Designing a minibinder against NolA

One leucine at the end of a target helix stood out at this site, because four side chains of the starting binder gathered around it. It belonged to our target, the nodulation protein NolA from Actinomycetes, and the binder was a miniprotein of 79 residues. All the structures and outcomes here were predicted by computer, and none was tested in the laboratory.

The target sequence, possibly a single domain, was: MEQPEEPRWSIGELASATGVTVRALHHYDSIGLLHASGRTAAGHRRYTEPDLRRLYSIRTLRSLGVPLAEIAPVLDQAD

The binder began as: PSRKEAEEEESILQRIMKELLMRAMDRLGPSERLRRKVVKLLDNADDEHFDVVIKPIKKFLEYNARKNAEKKEEEEEEN

Folding the sequences together gives this model.
Amino acid sequence: MEQPEEPRWSIGELASATGVTVRALHHYDSIGLLHASGRTAAGHRRYTEPDLRRLYSIRTLRSLGVPLAEIAPVLDQAD
Amino acid sequence: PSRKEAEEEESILQRIMKELLMRAMDRLGPSERLRRKVVKLLDNADDEHFDVVIKPIKKFLEYNARKNAEKKEEEEEEN
Repeated sequence: MEQPEEPRWSIGELASATGVTVRALHHYDSIGLLHASGRTAAGHRRYTEPDLRRLYSIRTLRSLGVPLAEIAPVLDQAD
Repeated sequence: PSRKEAEEEESILQRIMKELLMRAMDRLGPSERLRRKVVKLLDNADDEHFDVVIKPIKKFLEYNARKNAEKKEEEEEEN
């Protein structure tokens, strides 16, 4: 009955799973490309499944050579 | 449908979506280098990563097409 709805990846777990460095993840946060959707009681960043999927999408566009500044506009455009 | 049949249906759908994306690239005219990168990413995608490969690529192609159309209109009106 109880549902643990907050899949919670620490920043280190997210970095390990995706191969993106912690420094890069902080940078993405600072420029508004990827924010942590949650935090622990102690204030540590927690990422959700949608955050992970957005990070994978960022990686895809980076591998195609899309400039970092254009990635958010691309991903955020309406379908 | 059995589990095997459901997996086959997903594979067929993924192939169709890949084909539709390839035909979209023919219309939008991306560079040969970009086209090869997209094909390589699509060949390596599995079911768990389908949305984080196909969807951002489609959004990028649409974004570029829109920007190119807007730039052409501006050049015709001015200069």

That leucine, target Leu64, met Leu34, Lys37, Val38 and Leu41 of the binder's second helix. The binder's third helix ran along the target from Arg53 to Asp79. Each round made replacements in the running best, initially this starting design.

1. His49Ile + Arg66Tyr + Lys67Tyr changed a loop histidine resting on target Tyr56 and two third-helix residues, the arginine grazing target Gln77 and the lysine salt-bridged to target Glu70. The result was a large predicted loss. The binder could no longer be placed reliably. Losing the salt bridge may have contributed, but the three effects could not be separated.

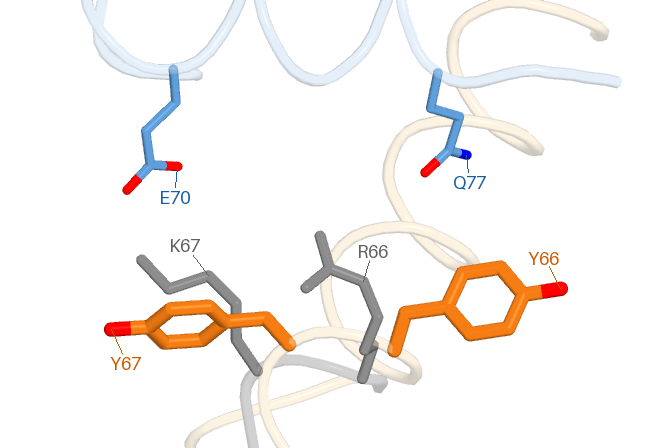
Arg66Tyr and Lys67Tyr are shown with old side chains in gray, new ones in orange, and target Glu70 and Gln77 in blue. Here and below, any dashes link polar atoms that lie close in one sampled model; the text goes by what most predictions agree on, which may be fewer bonds.

2. His49Glu + Tyr63Arg put charges where the loop touched target Tyr56 and the third helix touched target Pro73 and Val74. Predicted binding hardly moved, and the starting design stayed. Binder Glu49 had no steady partner, while Arg63 still lay against target Val74, perhaps letting its carbon stem stand in for the ring in this setting.

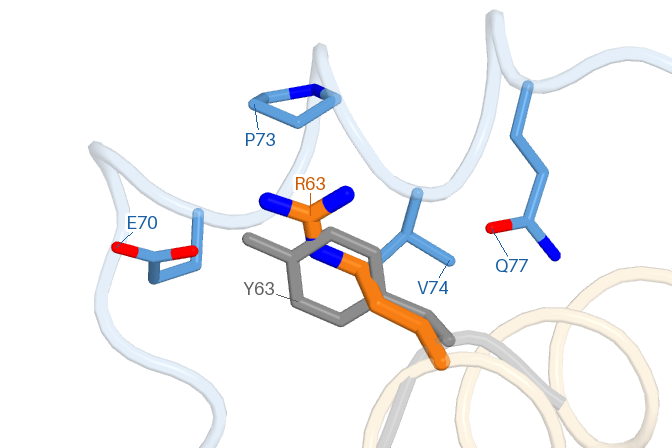
Tyr63Arg is shown with target Glu70, Pro73, Val74 and Gln77.

3. Pro56Ala replaced a third-helix proline that sat against target Ser57, Thr60 and Leu61. It brought a predicted gain and entered the running best. The alanine retained target Ser57 and Thr60, and binder Leu41 reached target Ser63, although binder Lys37 and Val38 loosened from target Leu64. Alanine supplies the backbone hydrogen bond donor that proline lacks, so a more regular helix was a plausible reason.

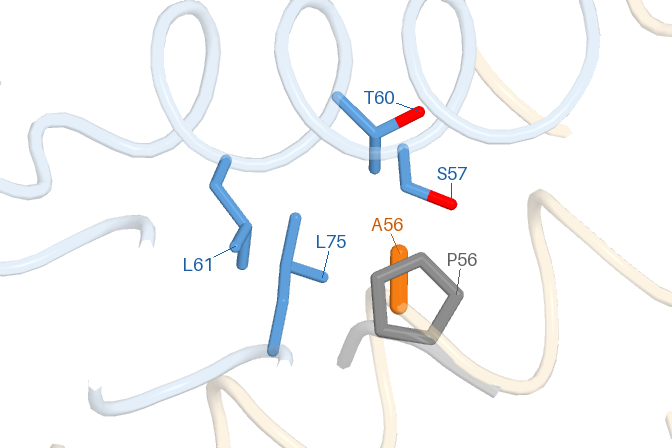
Pro56Ala is shown with target Ser57, Thr60, Leu61 and Leu75.

4. Glu48Lys + Val52Ala + Tyr63Arg came next. The loop glutamate lay near target Glu49 and made a backbone hydrogen bond with target Arg53. The valine touched target Arg53 and Ser57, while the tyrosine now met target Val66 and Val74 and hydrogen-bonded to Glu70. The combination was predicted to weaken binding sharply. No dependable arrangement emerged, so no single replacement could be blamed.

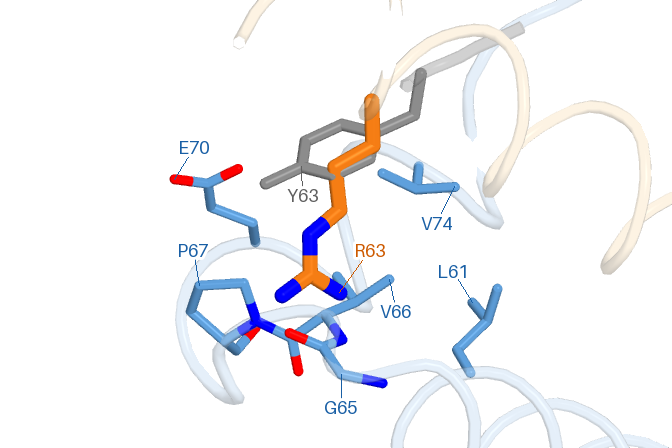
Tyr63Arg is overlaid on the earlier pose, near target Val66, Glu70 and Val74.

5. Lys37Pro removed a second-helix lysine that hydrogen-bonded to the backbone of target Ser63. The prediction was about level, and the replacement was not kept. The proline only brushed target Leu64, while binder Phe60 picked up target Leu61. The lysine's bond appeared dispensable, or shifts elsewhere made up for it.

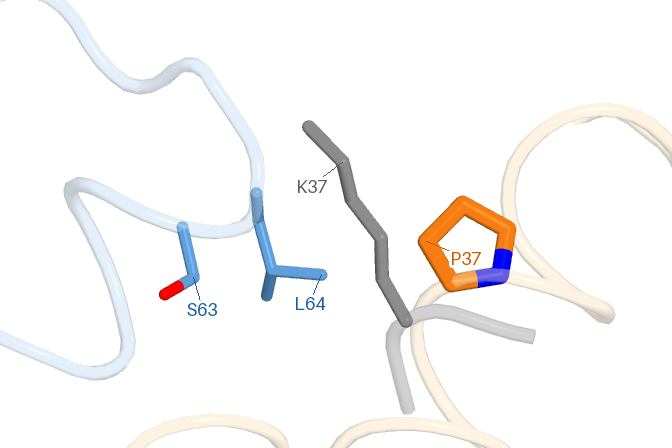
Lys37Pro is shown beside target Ser63 and Leu64.

6. Val38Ile + Val52Ala + Phe60Leu altered three hydrophobic residues. The first skimmed target Leu64, the second touched target Arg53 and Ser57, and the third lay on target Leu64 and Val66. A predicted gain made this the running best. Binder Ile38 settled on target Leu64, Ala52 made a backbone hydrogen bond with target Ser57, and Leu60 met target Leu61, Val66 and Val74. The nonpolar surfaces probably fitted more closely, though the credit belonged to the set.

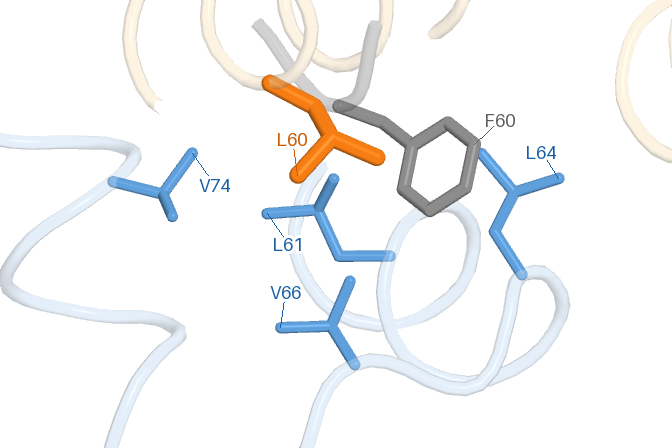
Phe60Leu is shown among target Leu61, Leu64, Val66 and Val74.

7. Tyr63Arg, on its own, replaced the ring lying across target Pro73, Val74 and Gln77. The predicted loss was large, and the binder had no convincing placement. A broad ring probably suited this largely nonpolar patch better than a flexible, charged chain. Since arginine had been tolerated in round 2, its cost apparently depended on the surrounding binder residues.

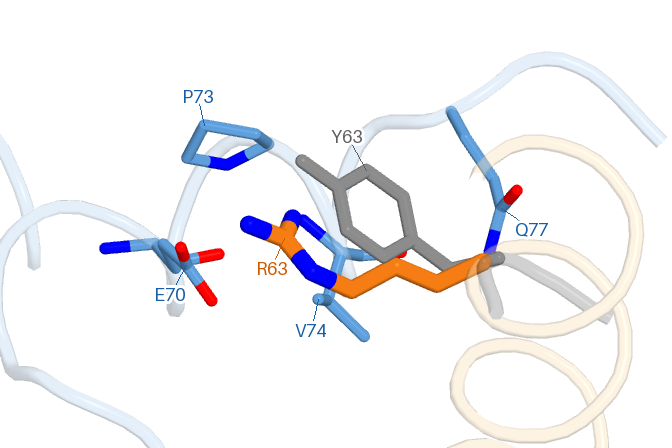
Tyr63Arg is overlaid on the earlier pose, with target Glu70, Pro73, Val74 and Gln77.

8. Glu19Lys reversed a charge on the first helix, at a position with no steady target contact. Predicted binding was essentially unchanged, and the running best stood. The lysine found no partner either, presumably lying too far away to matter.

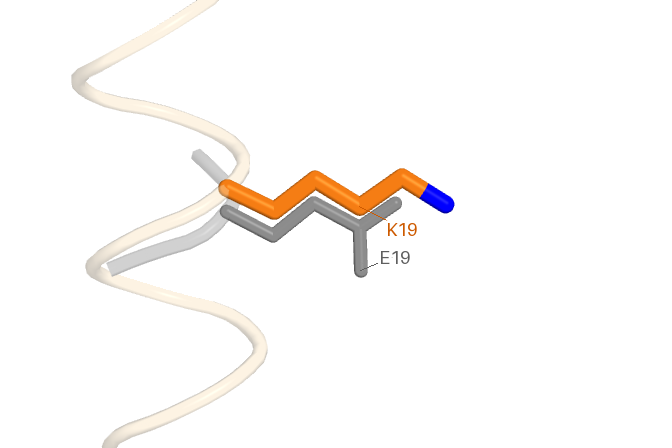
Glu19Lys is shown with no target residue near enough to draw.

9. Arg23Ala + His49Glu changed a first-helix arginine without a steady target partner and the loop histidine on target Tyr56. Neither a gain nor a loss was predicted, so the pair was set aside. Binder Glu49 kept the Tyr56 contact and formed a salt bridge with target Arg59, and binder Glu48 also engaged target Tyr56. The contacts did not explain the lack of benefit.

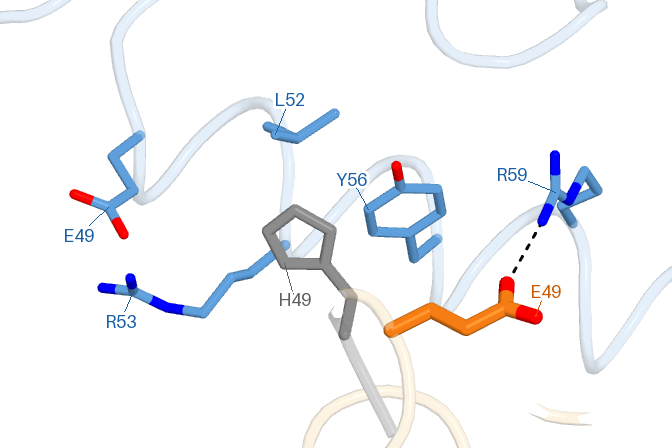
His49Glu is shown with target Glu49, Arg53, Tyr56 and Arg59.

10. Leu41Phe + Leu60Asp replaced two leucines, one against target Thr60 and Leu64, the other against target Leu61, Val66 and Val74. Binding was predicted to weaken greatly, with no trustworthy complex to inspect. Burying a carboxylate among hydrocarbon side chains is costly, which made aspartate the likelier culprit, although the bulkier phenylalanine could have contributed.

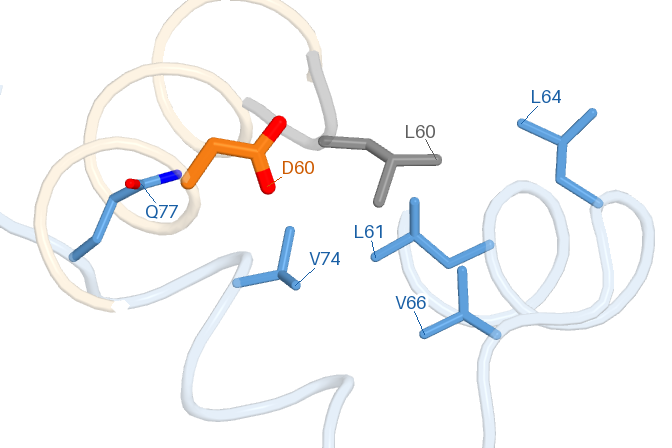
Leu60Asp is overlaid on the earlier pose, among target Leu61, Leu64, Val66 and Val74.

11. Lys37Glu + Asp46Gly involved a lysine just reaching target Leu64 and a loop aspartate with no lasting target contact. The prediction stayed about where it was, and neither was retained. Binder Glu37 still only grazed target Leu64, and Gly46 remained unengaged, suggesting that both positions were peripheral.

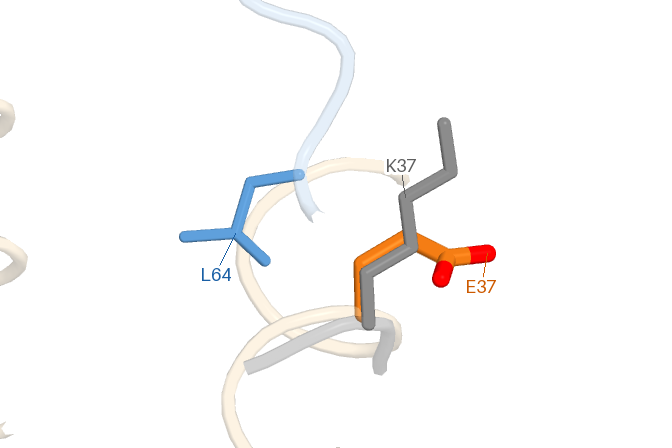
Lys37Glu is shown next to target Leu64.

12. Leu41Val + His49Glu + Tyr63Arg changed the leucine on target Thr60 and Leu64, the histidine on target Tyr56, and the tyrosine on target Pro73, Val74 and Gln77. A large predicted loss followed. The binder's position became uncertain, as in round 7, where Tyr63Arg alone had done this to the same running best. It was probably sufficient here too.

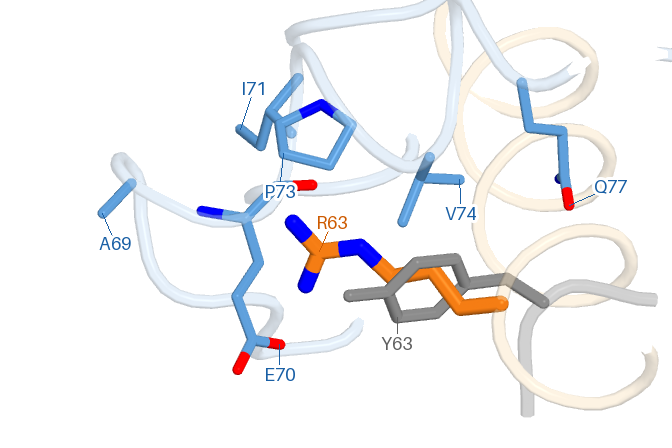
Tyr63Arg is overlaid on the earlier pose, beside target Glu70, Pro73, Val74 and Gln77.

13. Asp51Pro + Ala52Ser altered the start of the third helix. The aspartate formed a salt bridge with target Arg53, and the alanine touched that arginine and made a backbone hydrogen bond with target Ser57. Predicted binding held steady, and the pair was not adopted. Both Arg53 contacts vanished while the backbone bond survived, so the salt bridge seemed to count for little. Helices also often tolerate proline in their first turn.

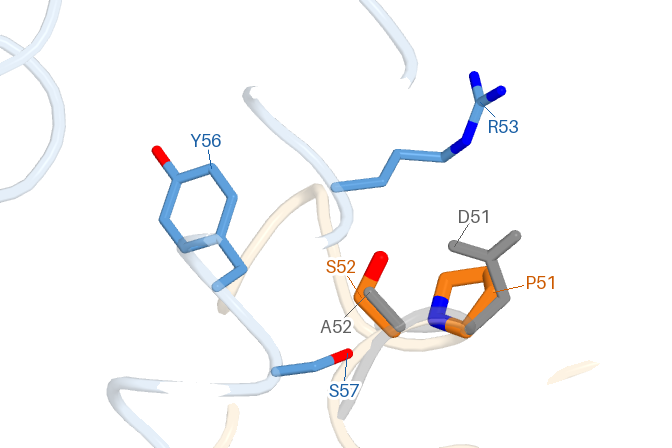
Asp51Pro and Ala52Ser are shown with target Arg53, Tyr56 and Ser57.

14. Leu60Val shortened the side chain nestled among target Leu61, Val66 and Val74. This was predicted to weaken binding, so leucine stayed. The valine touched target Leu61 and Leu64 but no longer reached Val66 or Val74. Hydrophobic character alone was apparently insufficient without the length and shape to span the patch.

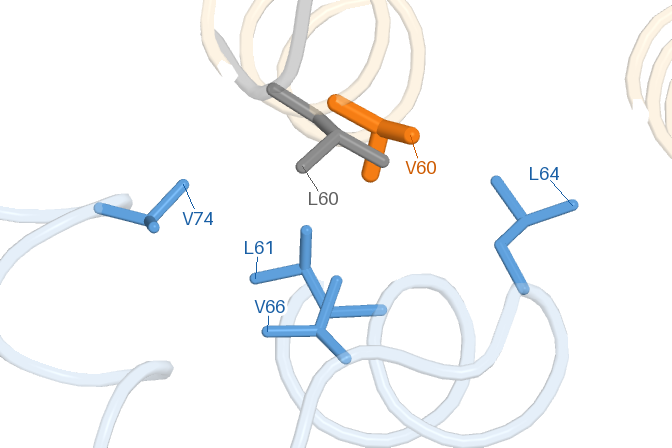
Leu60Val is shown among target Leu61, Leu64, Val66 and Val74.

15. Gly29Arg + Ile38Met changed a loop glycine lacking steady target contact and the second-helix isoleucine on target Leu64. The pair was predicted to strengthen binding and was carried forward. Binder Met38 stayed on target Leu64, and Arg29 found no partner. Binder Ala52 gained target Tyr56 and Lys59 settled against target Val74 and Gln77, while binder Asp51 lost its salt bridge. Flexible methionine may have eased the fit, but an indirect effect of the arginine remained possible.

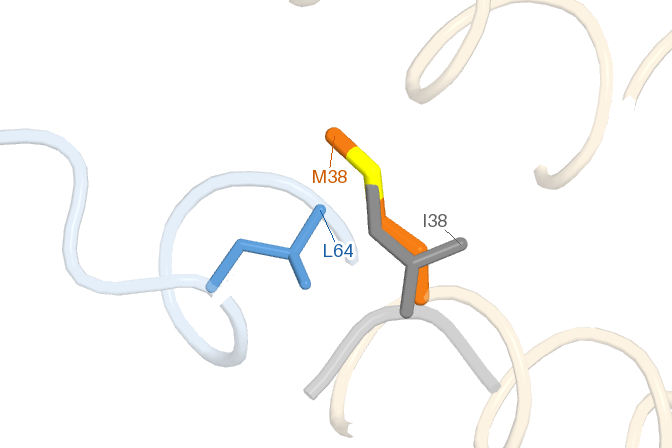
Ile38Met is shown beside target Leu64.

16. Val53Tyr + Leu60Ile enlarged a third-helix valine that skimmed target Thr60 and reshaped the leucine now contacting target Leu61, Leu64, Val66 and Val74. The outcome was a steep predicted loss, with no reliable binding geometry. Isoleucine branches near the backbone, like valine, and may have fitted poorly, but crowding by the new tyrosine could also have been responsible.

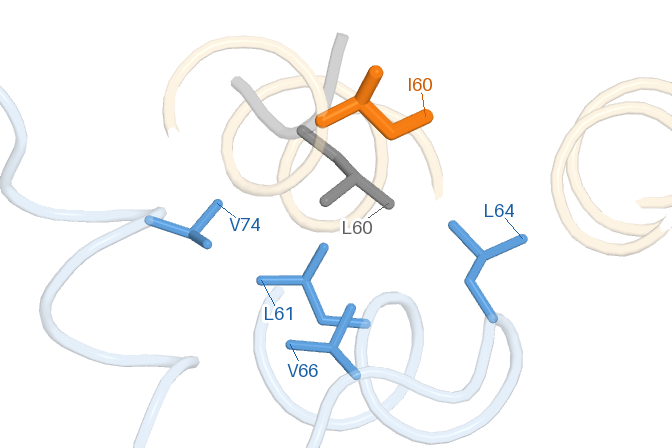
Leu60Ile is overlaid on the earlier pose, with target Leu61, Leu64, Val66 and Val74.

17. His49Glu, by itself, replaced the loop histidine lying against target Tyr56. It gave a predicted loss, and histidine remained. The glutamate kept that contact and added a salt bridge to target Arg59, so the contacts offered no clear explanation. Perhaps a ring suited the tyrosine better in this design, though the combinations in rounds 2 and 9 had tolerated glutamate.

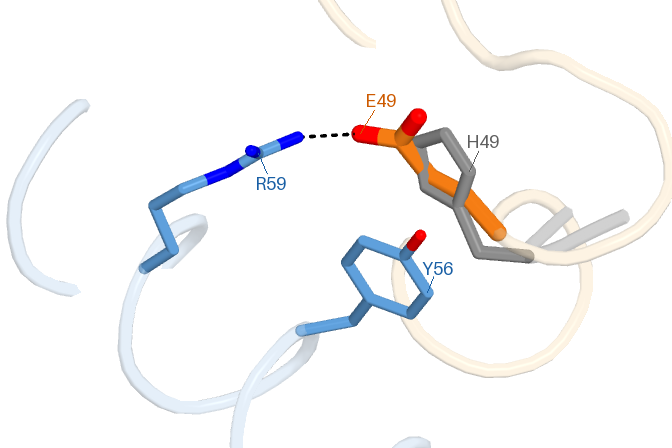
His49Glu is shown with target Tyr56 and Arg59.

18. Asn44Lys + His49Glu + Tyr63Arg replaced an unengaged second-helix asparagine, the histidine on target Tyr56, and the tyrosine on target Pro73, Val74 and Gln77. Predicted binding fell far below that of the running best, and no clear docking was found. Rounds 7 and 17 pointed toward the loss of the two rings, leaving the lysine's part unknown.

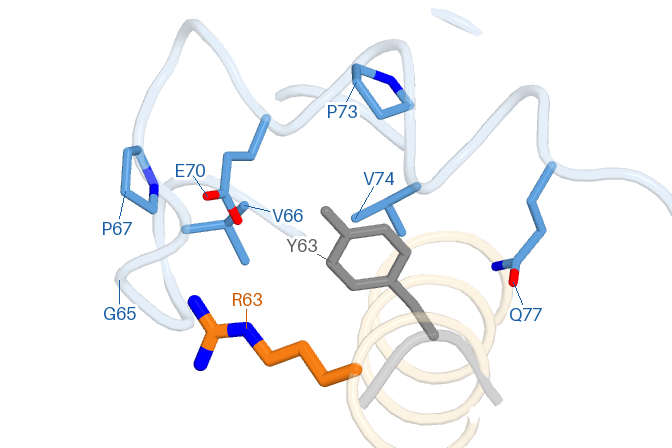
Tyr63Arg is overlaid on the earlier pose, near target Val66, Pro73, Val74 and Gln77.

19. Leu41Val trimmed the second-helix leucine resting on target Ser63 and Leu64. There was no appreciable predicted change, and leucine was kept. The valine only brushed target Thr60, Ser63 and Leu64, suggesting that close packing here was not essential.

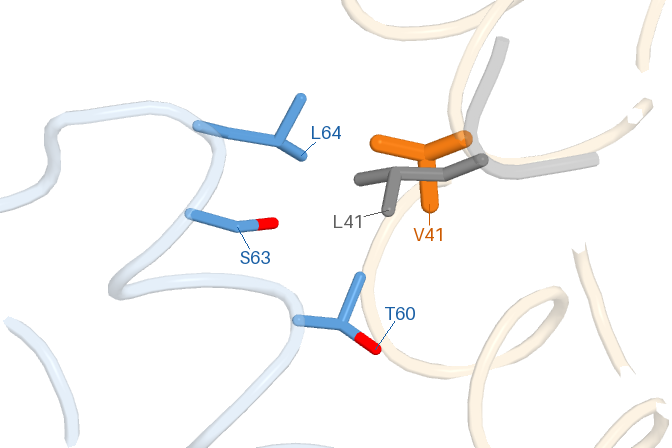
Leu41Val is shown with target Thr60, Ser63 and Leu64.

The overall best was therefore the design from round 15, carrying Gly29Arg + Val38Met + Val52Ala + Pro56Ala + Phe60Leu. It represented a large predicted gain over the start, with a confidently modelled interface.

Its sequence was: PSRKEAEEEESILQRIMKELLMRAMDRLRPSERLRRKMVKLLDNADDEHFDAVIKAIKKLLEYNARKNAEKKEEEEEEN

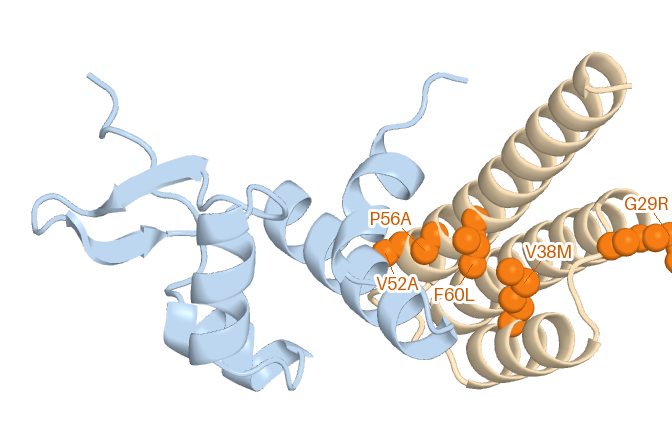
The whole final complex is shown with the target in pale blue, the binder in pale orange, and side chains differing from the start as orange spheres.

So what did this target want? The predictions favored a well-fitted nonpolar face on the binder's third helix. Leucine at 60 spanned target Leu61, Leu64, Val66 and Val74, and tyrosine at 63 covered target Pro73, Val74 and Gln77. A small, helix-friendly alanine at 56, facing target Ser57, Thr60 and Leu61, was the only replacement to give a predicted gain by itself.

Around that core, the favored binder held target Leu64 with Leu34, Met38 and Leu41, and target Tyr56 with His49 and Ala52, although Met38, Ala52 and Leu60 had all arrived alongside other replacements. Binder Lys59 hydrogen-bonded to target Gln77 and paired with target Asp79, but was never varied.

The predictions argued against valine at binder position 60 and, less certainly, aspartate or isoleucine there. In the later designs they also disfavored arginine at 63 and glutamate at 49. Peripheral charges made little difference, and an extra salt bridge was no guarantee of a predicted gain. Above all, the predictions favored side chains shaped to fit the target's hydrophobic patch.